# Interface edits in a minibinder designed against a Paenibacillus SRPBCC family protein

Target, an SRPBCC family protein from Paenibacillus: MNISISIDIAAPKEMVFESYIRDSYVMEWSEFVVEYKFKEEEDRECIKRGVTYTRAEEYLGRFVDIQSEIMEYEPNRRVTVKGACEDWEVWTNFQLEQHEPGVMRVTLTHTREVVALWDRISSLVTRWVLRKQLKQELTRLKAFVERRYQNSLKPPEVPEPVEQAESGED

Starting binder: DDISDDLKEALSLAKENLSKLSDKQKKEILRKAFITMKVAAEAGDVKNAKDAEKFIAKLEKVFSQ

Folding the sequences together gives this model.
């Protein structure tokens, strides 16, 4: 089974990539991710090929611990994660390309080998859900990153008091 | 008839190979179909929620032979 989804994000590549790779950011935009548990806490700040972690997700009231390993890592360009639990193994590729000036294209590819008959039936039932969920998650990433980017372009807020003299005109 | 192509194929495979599916496997396929319906409903995707509902009804009929 192979699912590939693309979305365009109007933000710098570093900001897009950081928002995808940092667990603290992922937990802000993802609907399903609950936490990352790193074997070595230092790895949280130094992601590279070979880093492993457990990614806890909550889905429809059920928790799933996904044993994850970084298989490929190119800063600001791509990362590939092998995720596994009891019944399955999935390779997730995140690829970042400049689509046009100021717009990055994210392509997320989910790959799972499907061999047995019942796995084919199950895969067809869940592929449709997974595609929808991946697109929803990418849409949340887009909104998060674009909001962060636009806020970074604003001048620092200068608090202005709202006084009764201003409201006395009503 | 108007469910998605993936669900049509899943239904066809289940019908053609019913004798090769254990009771545990049938229950697991149904569970995943209910998850699909719930996810679509929570996302406000009315068409996909209805497709999953229709699929579940057809699949339960096939499994209840």
């Amino acid at each position: 089974m192979n699912i590939s989804i693309s979305i365009d994000i109007a933000a710098p590549k570093e900001m897009v990539f950081e928002s995808y790779i940092r667990d603290s950011y992922v937990m802000e935009w993802s609907e399903f991710v609950v936490e990352y548990k790193f074997k070595e806490e230092e790895d949280r700040e130094c992601i590279k090929r070979g880093v492993t972690y457990t990614r806890a997700e909550e889905y429809l009231g059920r928790f799933v611990d996904i044993q994850s390993e970084i298989m490929e890592y190119e800063p600001n360009r791509r990362v590939t994660v092998k995720g596994a639990c009891e019944d399955w193994e999935v390779w997730t590729n995140f690829q970042l390309e400049q689509h046009e000036p100021g717009v990055m294209r994210v392509t997320l590819t989910h790959t799972r080998e499907v061999v047995a008959l019942w796995d084919r039936i199950s895969s067809l039932v869940t592929r449709w859900v997974l595609r929808k969920q991946l697109k929803q998650e990418l849409t949340r990433l887009k909104a998060f990153v674009e909001r962060r980017y636009q806020n970074s372009l604003k001048p620092p807020e200068v608090p202005e008091p709202v006084e009764q003299a201003e409201s006395g005109e009503d | 008839d108007d469910i998605s192509d993936d669900l049509k194929e899943a239904l066809s495979l289940a019908k053609e190979n019913l004798s090769k599916l254990s009771d545990k496997q049938k229950k697991e396929i149904l569970r995943k179909a209910f998850i699909t319906m719930k996810v679509a409903a929570e996302a406000g995707d009315v068409k996909n929620a209805k497709d999953a509902e229709k699929f579940i009804a057809k699949l339960e009929k096939v499994f209840s032979q």

All complexes were modeled, and the binding outcomes drawn from them are predictions, not measurements.

## 1. L21→V

Binder L21, in the loop after helix 1, rested against target W118 and I121. The predicted binding call for L21→V was a large loss. The candidate could not be placed reliably on the target, possibly because valine was too short to reach this hydrophobic pair.

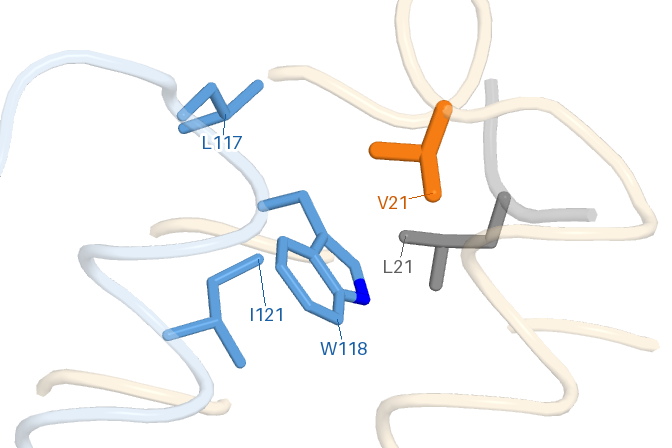
L21→V near target L117, W118 and I121, with the old side chain gray, the new one orange and target residues blue. The close-ups each come from a single predicted structure, whose polar contacts are dashed; a bond that most other predictions lack is treated as absent in the text.

## 2. I29→A

Binder I29, in helix 2, lay against target I121. Introduced into the starting binder, I29→A was a major setback for predicted binding. No dependable binding mode emerged. Trimming the side chain to a methyl group probably left a gap in the hydrophobic interface.

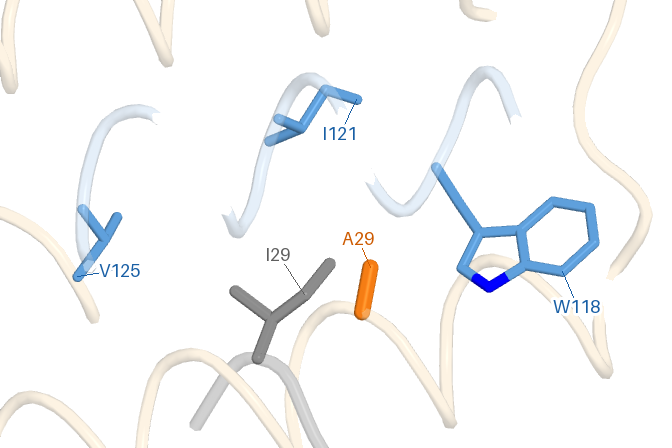
I29→A with target W118, I121 and V125.

## 3. A43→D

Binder A43, in helix 2, only grazed target Q136. The computed outcome for A43→D, relative to the parent, was a large gain, and the candidate became the new parent.

D43 lay against target K132 and formed a salt bridge with it, the likely source of the benefit. Target W128 also gained a hydrogen bond from the binder's D1 backbone and contact with binder I3, while losing its packing with binder N48. Binder L21 reached target L117.

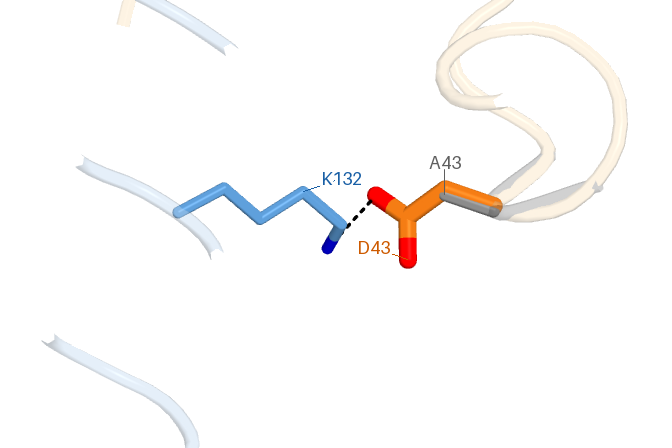
A43→D beside target K132, with the old binder superposed on the new pose.

## 4. A10→V + Q25→K

Binder A10 (helix 1) touched target L124, and Q25 (helix 2) touched target W118. Modeling suggested that, upon A10→V + Q25→K, the binder lost affinity. V10 added target V125, K25 stayed on W118, and binder D1 paired with target R131, while binder L21 left target L117. These contacts did not clearly explain the decline, and the parent was kept.

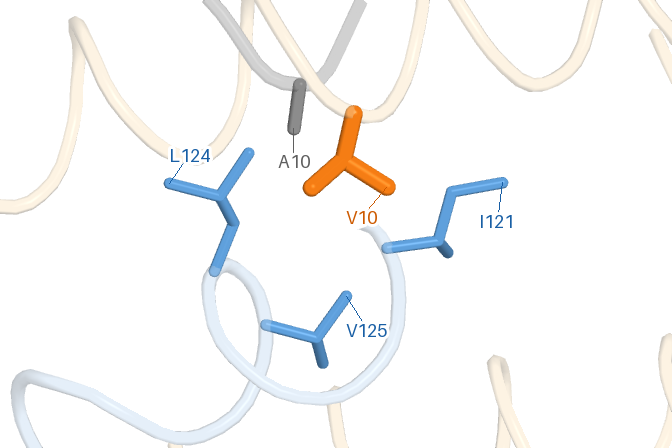
A10→V with target I121, L124 and V125.

## 5. V39→E

Binder V39, in helix 2, sat against target W128, V129 and K132. The model indicated that V39→E greatly weakened the interface. E39 hydrogen-bonded to target Y59 but gave up the valine's packing, and binder D1 and I3 lost their hold on W128. A carboxylate was probably ill suited to this largely nonpolar site, despite the nearby lysine.

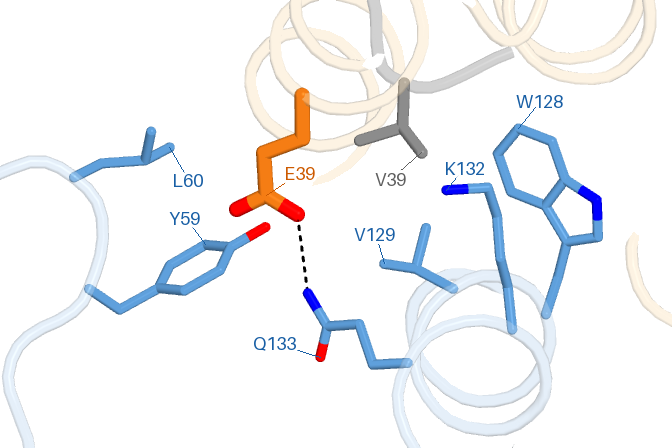
V39→E among target Y59, L60, W128, V129, K132 and Q133.

## 6. E9→Q + A10→D + N17→L + K20→R

In binder helix 1, E9 and A10 contacted target L124, while N17 and K20 contacted target L117. With all four edits present, predicted binding appeared sharply diminished. The candidate had no well-defined position on the target. Placing the charge of D10 against a leucine was a plausible cause, though it was not tested alone.

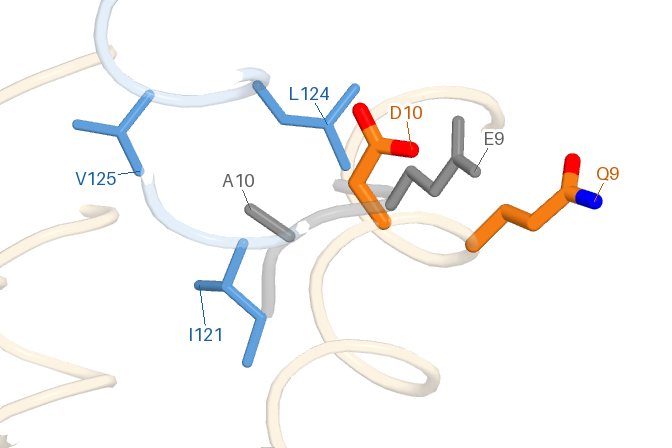
A10→D and E9→Q near target I121, L124 and V125, with the candidate overlaid on the parent's pose.

## 7. Q25→Y + I29→V + V39→I + A40→Y

Along binder helix 2, Q25 met target W118, I29 met I121, V39 met W128, V129 and K132, and A40 met W128. The predicted call for the combined edits was a large loss, with no trustworthy complex. Shortening position 29 or crowding target W128 could each have contributed.

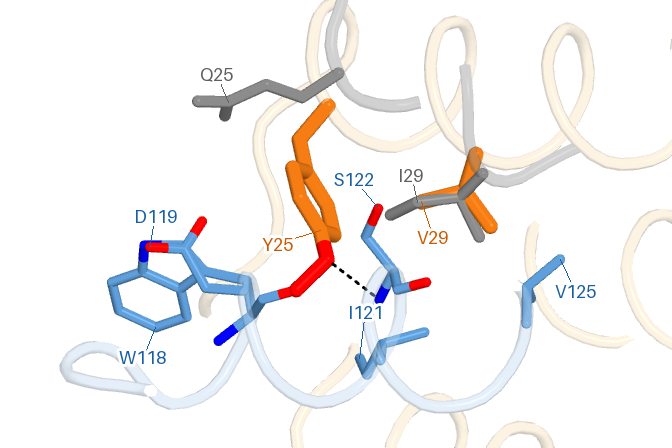
Q25→Y and I29→V with target W118, D119, I121, S122 and V125.

## 8. Q25→E

Binder Q25 leaned on target W118. Introduced into this parent, Q25→E was roughly neutral for predicted binding and was not carried forward. E25, similar in shape to glutamine, kept the tryptophan contact without finding a charged partner. Binder I29 gained contact with W118, while the binder's D1 backbone lost its hydrogen bond to target W128.

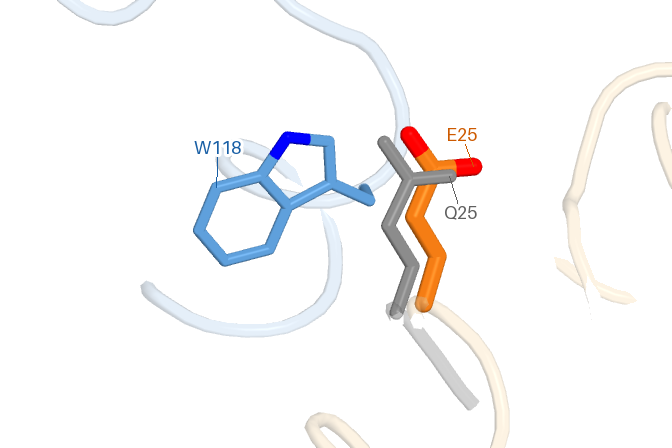
Q25→E beside target W118.

## 9. L21→Y

In the parent, binder L21 nestled among target L117, W118 and I121. The modeled outcome for L21→Y was a large loss, and the binding mode became uncertain. With both a smaller and a larger replacement faring poorly, this site seemed to depend on leucine's size and shape.

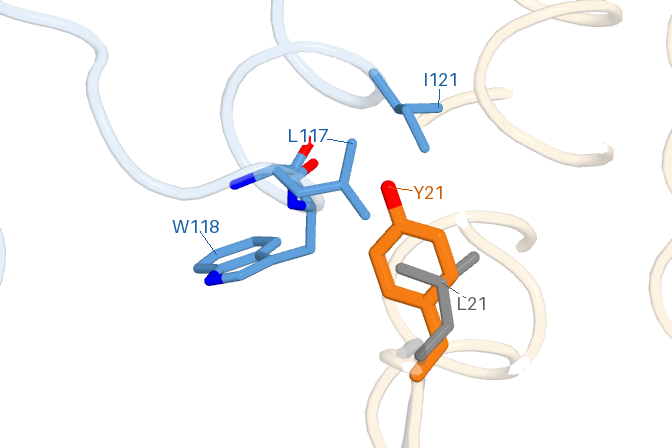
L21→Y near target L117, W118 and I121, with the candidate overlaid on the parent's pose.

## 10. L13→F + I29→S

Binder L13 (helix 1) and I29 (helix 2) both pressed against target I121. Modeling suggested that, upon L13→F + I29→S, the binder lost much of its affinity. No reliable arrangement was found. A small polar serine probably failed to cover I121, echoing the alanine result, although the bulk of F13 may also have mattered.

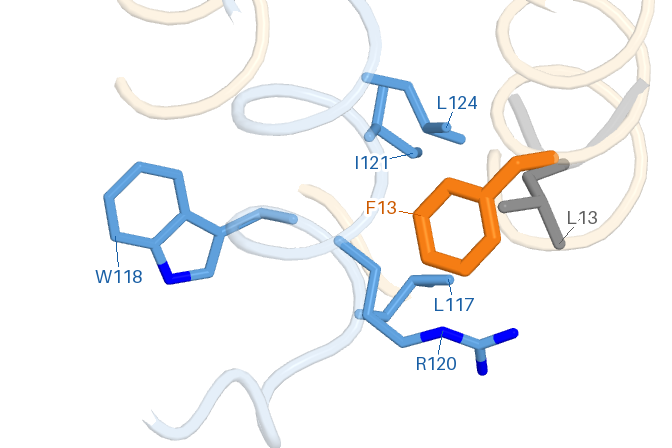
L13→F near target L117, W118, R120, I121 and L124, with the candidate overlaid on the parent's pose.

## 11. E9→F + Q25→Y + T36→A + F55→I

Binder E9 touched target L124, and Q25 touched target W118. Binder T36 (helix 2) hydrogen-bonded to the backbone of target V125 and contacted V129, while F55 (helix 3) lay against V125. According to the model, these edits together weakened the interface.

F9 and Y25 kept their partners, but A36 only brushed target V125, W128 and V129, and I55 made no consistent contact. Thinner coverage around V125 was the likely cost.

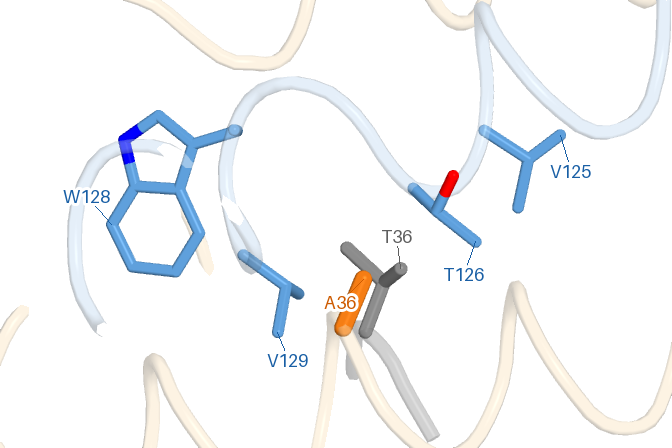
T36→A with target V125, T126, W128 and V129.

## 12. I3→M + I29→T

Binder I3, at the start of helix 1, contacted target W128, and I29 contacted target I121. In the presence of I3→M + I29→T, predicted binding appeared strongly reduced.

M3 had no lasting target contact, and T29 merely skimmed target I121 and S122. Binder L21 also lost target L117 and W118, and new contacts by binder E28 and N48 evidently did not compensate. Loosened hydrophobic packing was a likely explanation.

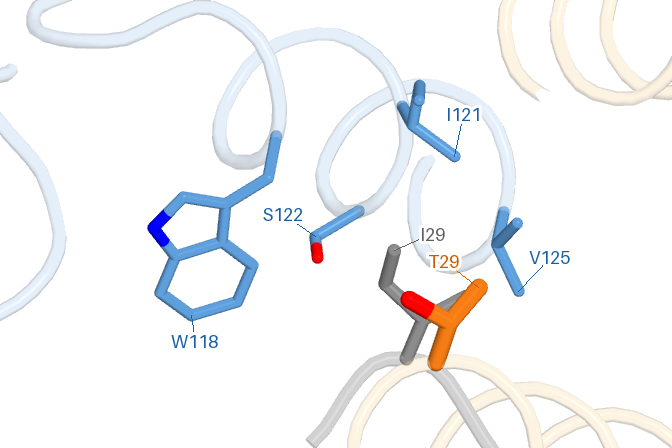
I29→T with target W118, I121, S122 and V125.

## 13. N17→F + K32→L

Binder N17 touched target L117, while K32, in helix 2, hydrogen-bonded to target S122 and lay against T126. The predicted call for N17→F + K32→L was a gain, and both edits entered the new parent.

F17 stayed on L117. L32 gave up the hydrogen bond but contacted target L60, S122 and T126, plausibly forming a nonpolar link between the target's loop and helix. Binder E28 gained a salt bridge with target R62, while binder D1 and I3 lost target W128. Neither edit could be credited alone.

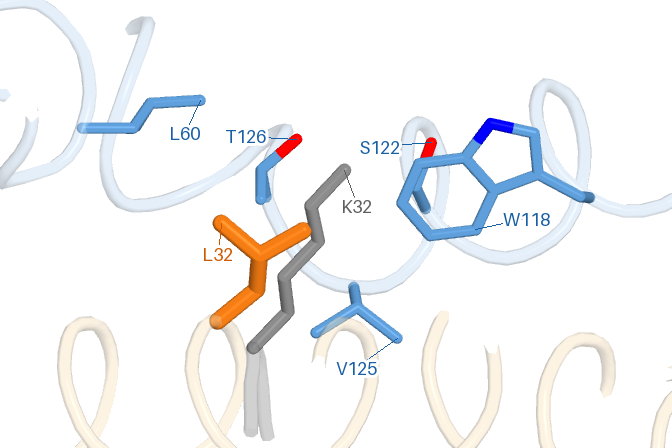
K32→L among target L60, W118, S122, V125 and T126.

## 14. D51→R

Binder D51, in helix 3, had no persistent contact with the target. Introduced into this parent, D51→R was a severe setback for predicted binding, leaving the complex poorly defined. The contacts offered no explanation, although the charge reversal might have disturbed the binder's own helices.

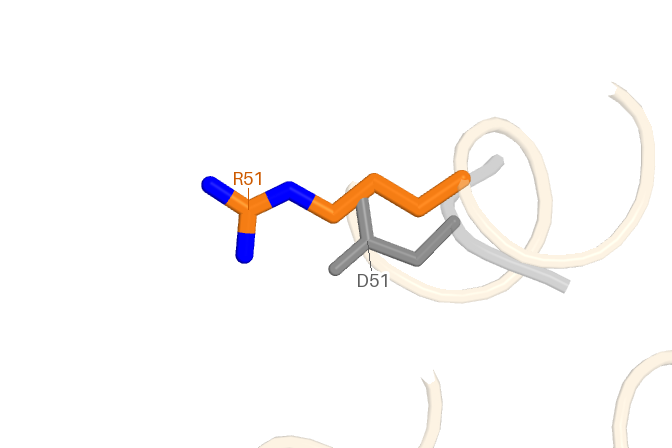
D51→R with the candidate overlaid on the parent's pose and no target residue close enough to draw.

## 15. R31→Y + A40→L

Binder R31, in helix 2, hydrogen-bonded to the backbone of target L60 and lay against target R62 despite their like charges. Binder A40 touched target W128. Against the parent, the computed outcome for R31→Y + A40→L was a large loss, with no credible placement. Losing the hydrogen bond or adding bulk against W128 could have been responsible.

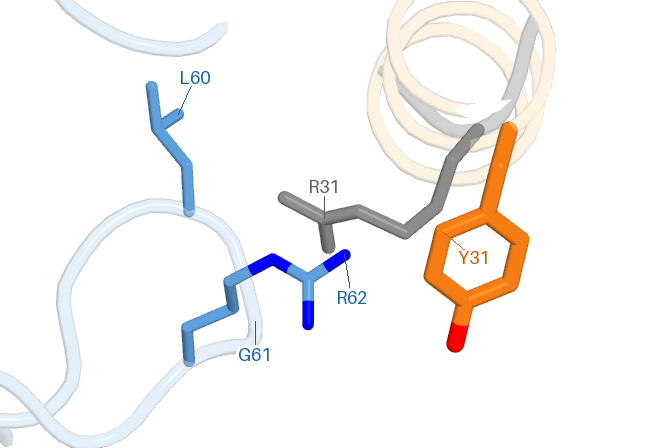
R31→Y near target L60, G61 and R62, with the candidate overlaid on the parent's pose.

## 16. Q25→E

Binder Q25 still rested on target W118, in a parent now carrying F17 and L32. Modeling suggested that, upon Q25→E, this binder lost considerable affinity. E25 kept W118, binder T36 gained target V129, and binder D6 lost packing with target R127. These small shifts did not explain the drop, and the earlier neutral result suggested that the edit's effect depended on its background.

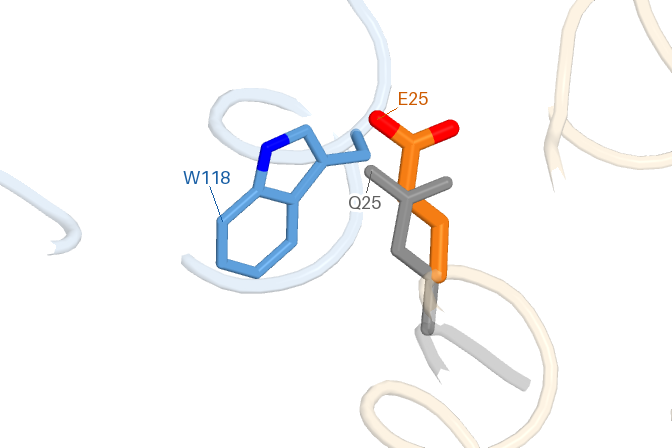
Q25→E next to target W118.

## 17. I3→V + K15→E + F17→N + T36→V

Binder I3 and K15, both in helix 1, had no regular target contact in the parent. Binder F17 touched target L117, and T36 hydrogen-bonded to the backbone of target V125. The model indicated that the four edits strengthened the interface, and the candidate became the parent.

V36, similar in shape to threonine but nonpolar, traded the hydrogen bond for packing against target V125, W128 and V129. V3 reached W128, the restored N17 kept L117, and E15 made no consistent contact. Binder E9 lost a salt bridge with target R120. Fuller hydrophobic coverage around W128 probably helped, though no edit was isolated.

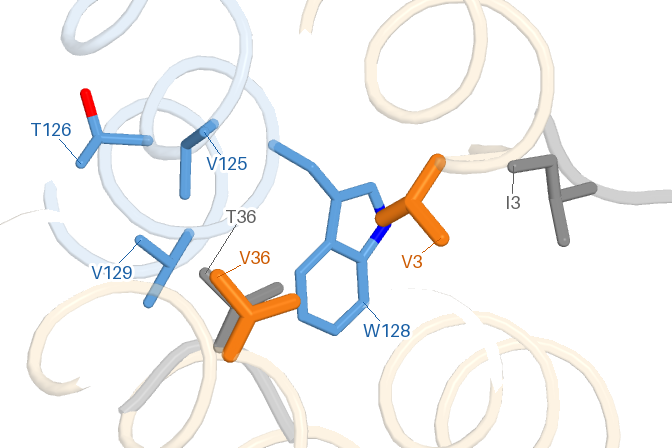
T36→V and I3→V with target V125, T126, W128 and V129.

## 18. L21→R + I29→F + R31→E + V36→Y

Binder L21 contacted target I121, I29 contacted W118 and I121, R31 engaged the L60 backbone and R62, and V36 covered V125, W128 and V129. With these edits, predicted binding appeared greatly diminished, and no convincing complex was obtained. Charge and aromatic bulk at closely fitted aliphatic positions probably outweighed any attraction between binder E31 and target R62.

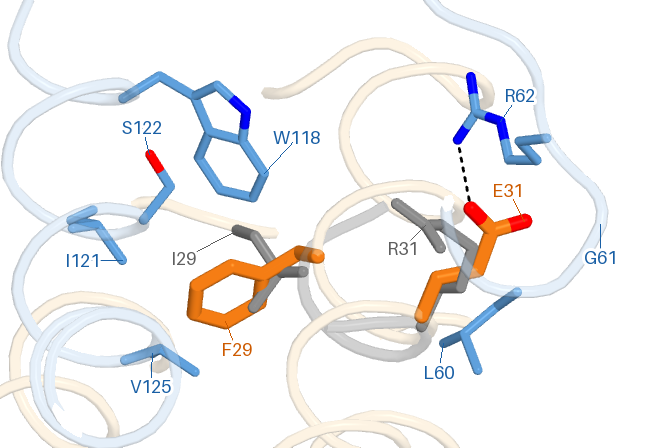
I29→F and R31→E with target L60, G61, R62, W118, I121, S122 and V125.

## The best design and what the target favors

Candidate 17 was the best overall, with a confidently modeled interface and predicted binding far better than at the start. Its net edits were I3→V + K15→E + K32→L + T36→V + A43→D.

Final binder: DDVSDDLKEALSLAEENLSKLSDKQKKEILRLAFIVMKVAAEDGDVKNAKDAEKFIAKLEKVFSQ

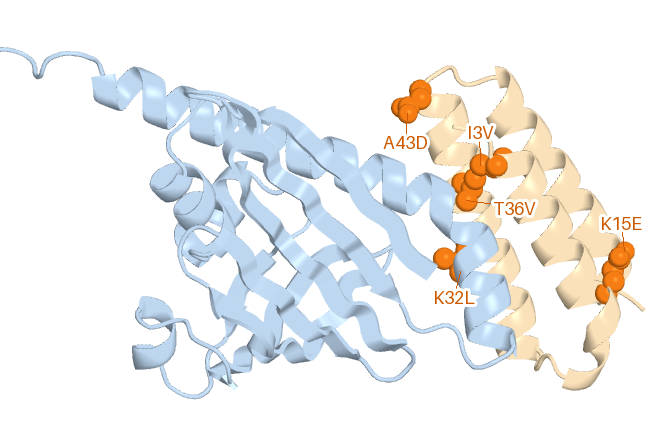
The final complex, with the target pale blue, the binder pale orange and side chains that differ from the start as orange spheres.

The predictions favored close aliphatic packing along the target's helical surface from L117 to K132. Binder L13, L21 and I29 surrounded target I121, and every candidate that replaced one of them fared far worse. Binder V3, V36, V39 and A40 covered target W128, with F55 against V125. Leucine at binder position 32 and valine at 36 each replaced a hydrogen bond with nonpolar contact, although both arrived alongside other edits.

Polar interactions were favored at the edges. Binder D43, paired with target K132, was the only edit to improve predicted binding on its own. The best design also paired binder D6 with target R127 and binder E28 with target R62, while binder R31 held the backbone of target L60.

The predictions argued against resizing binder positions 21 and 29, placing an acid at 39, reversing the charge at 51 and, depending on background, using glutamate at 25. Evidence from combined edits also cautioned against charge at position 10 and bulky side chains at 36 or 40.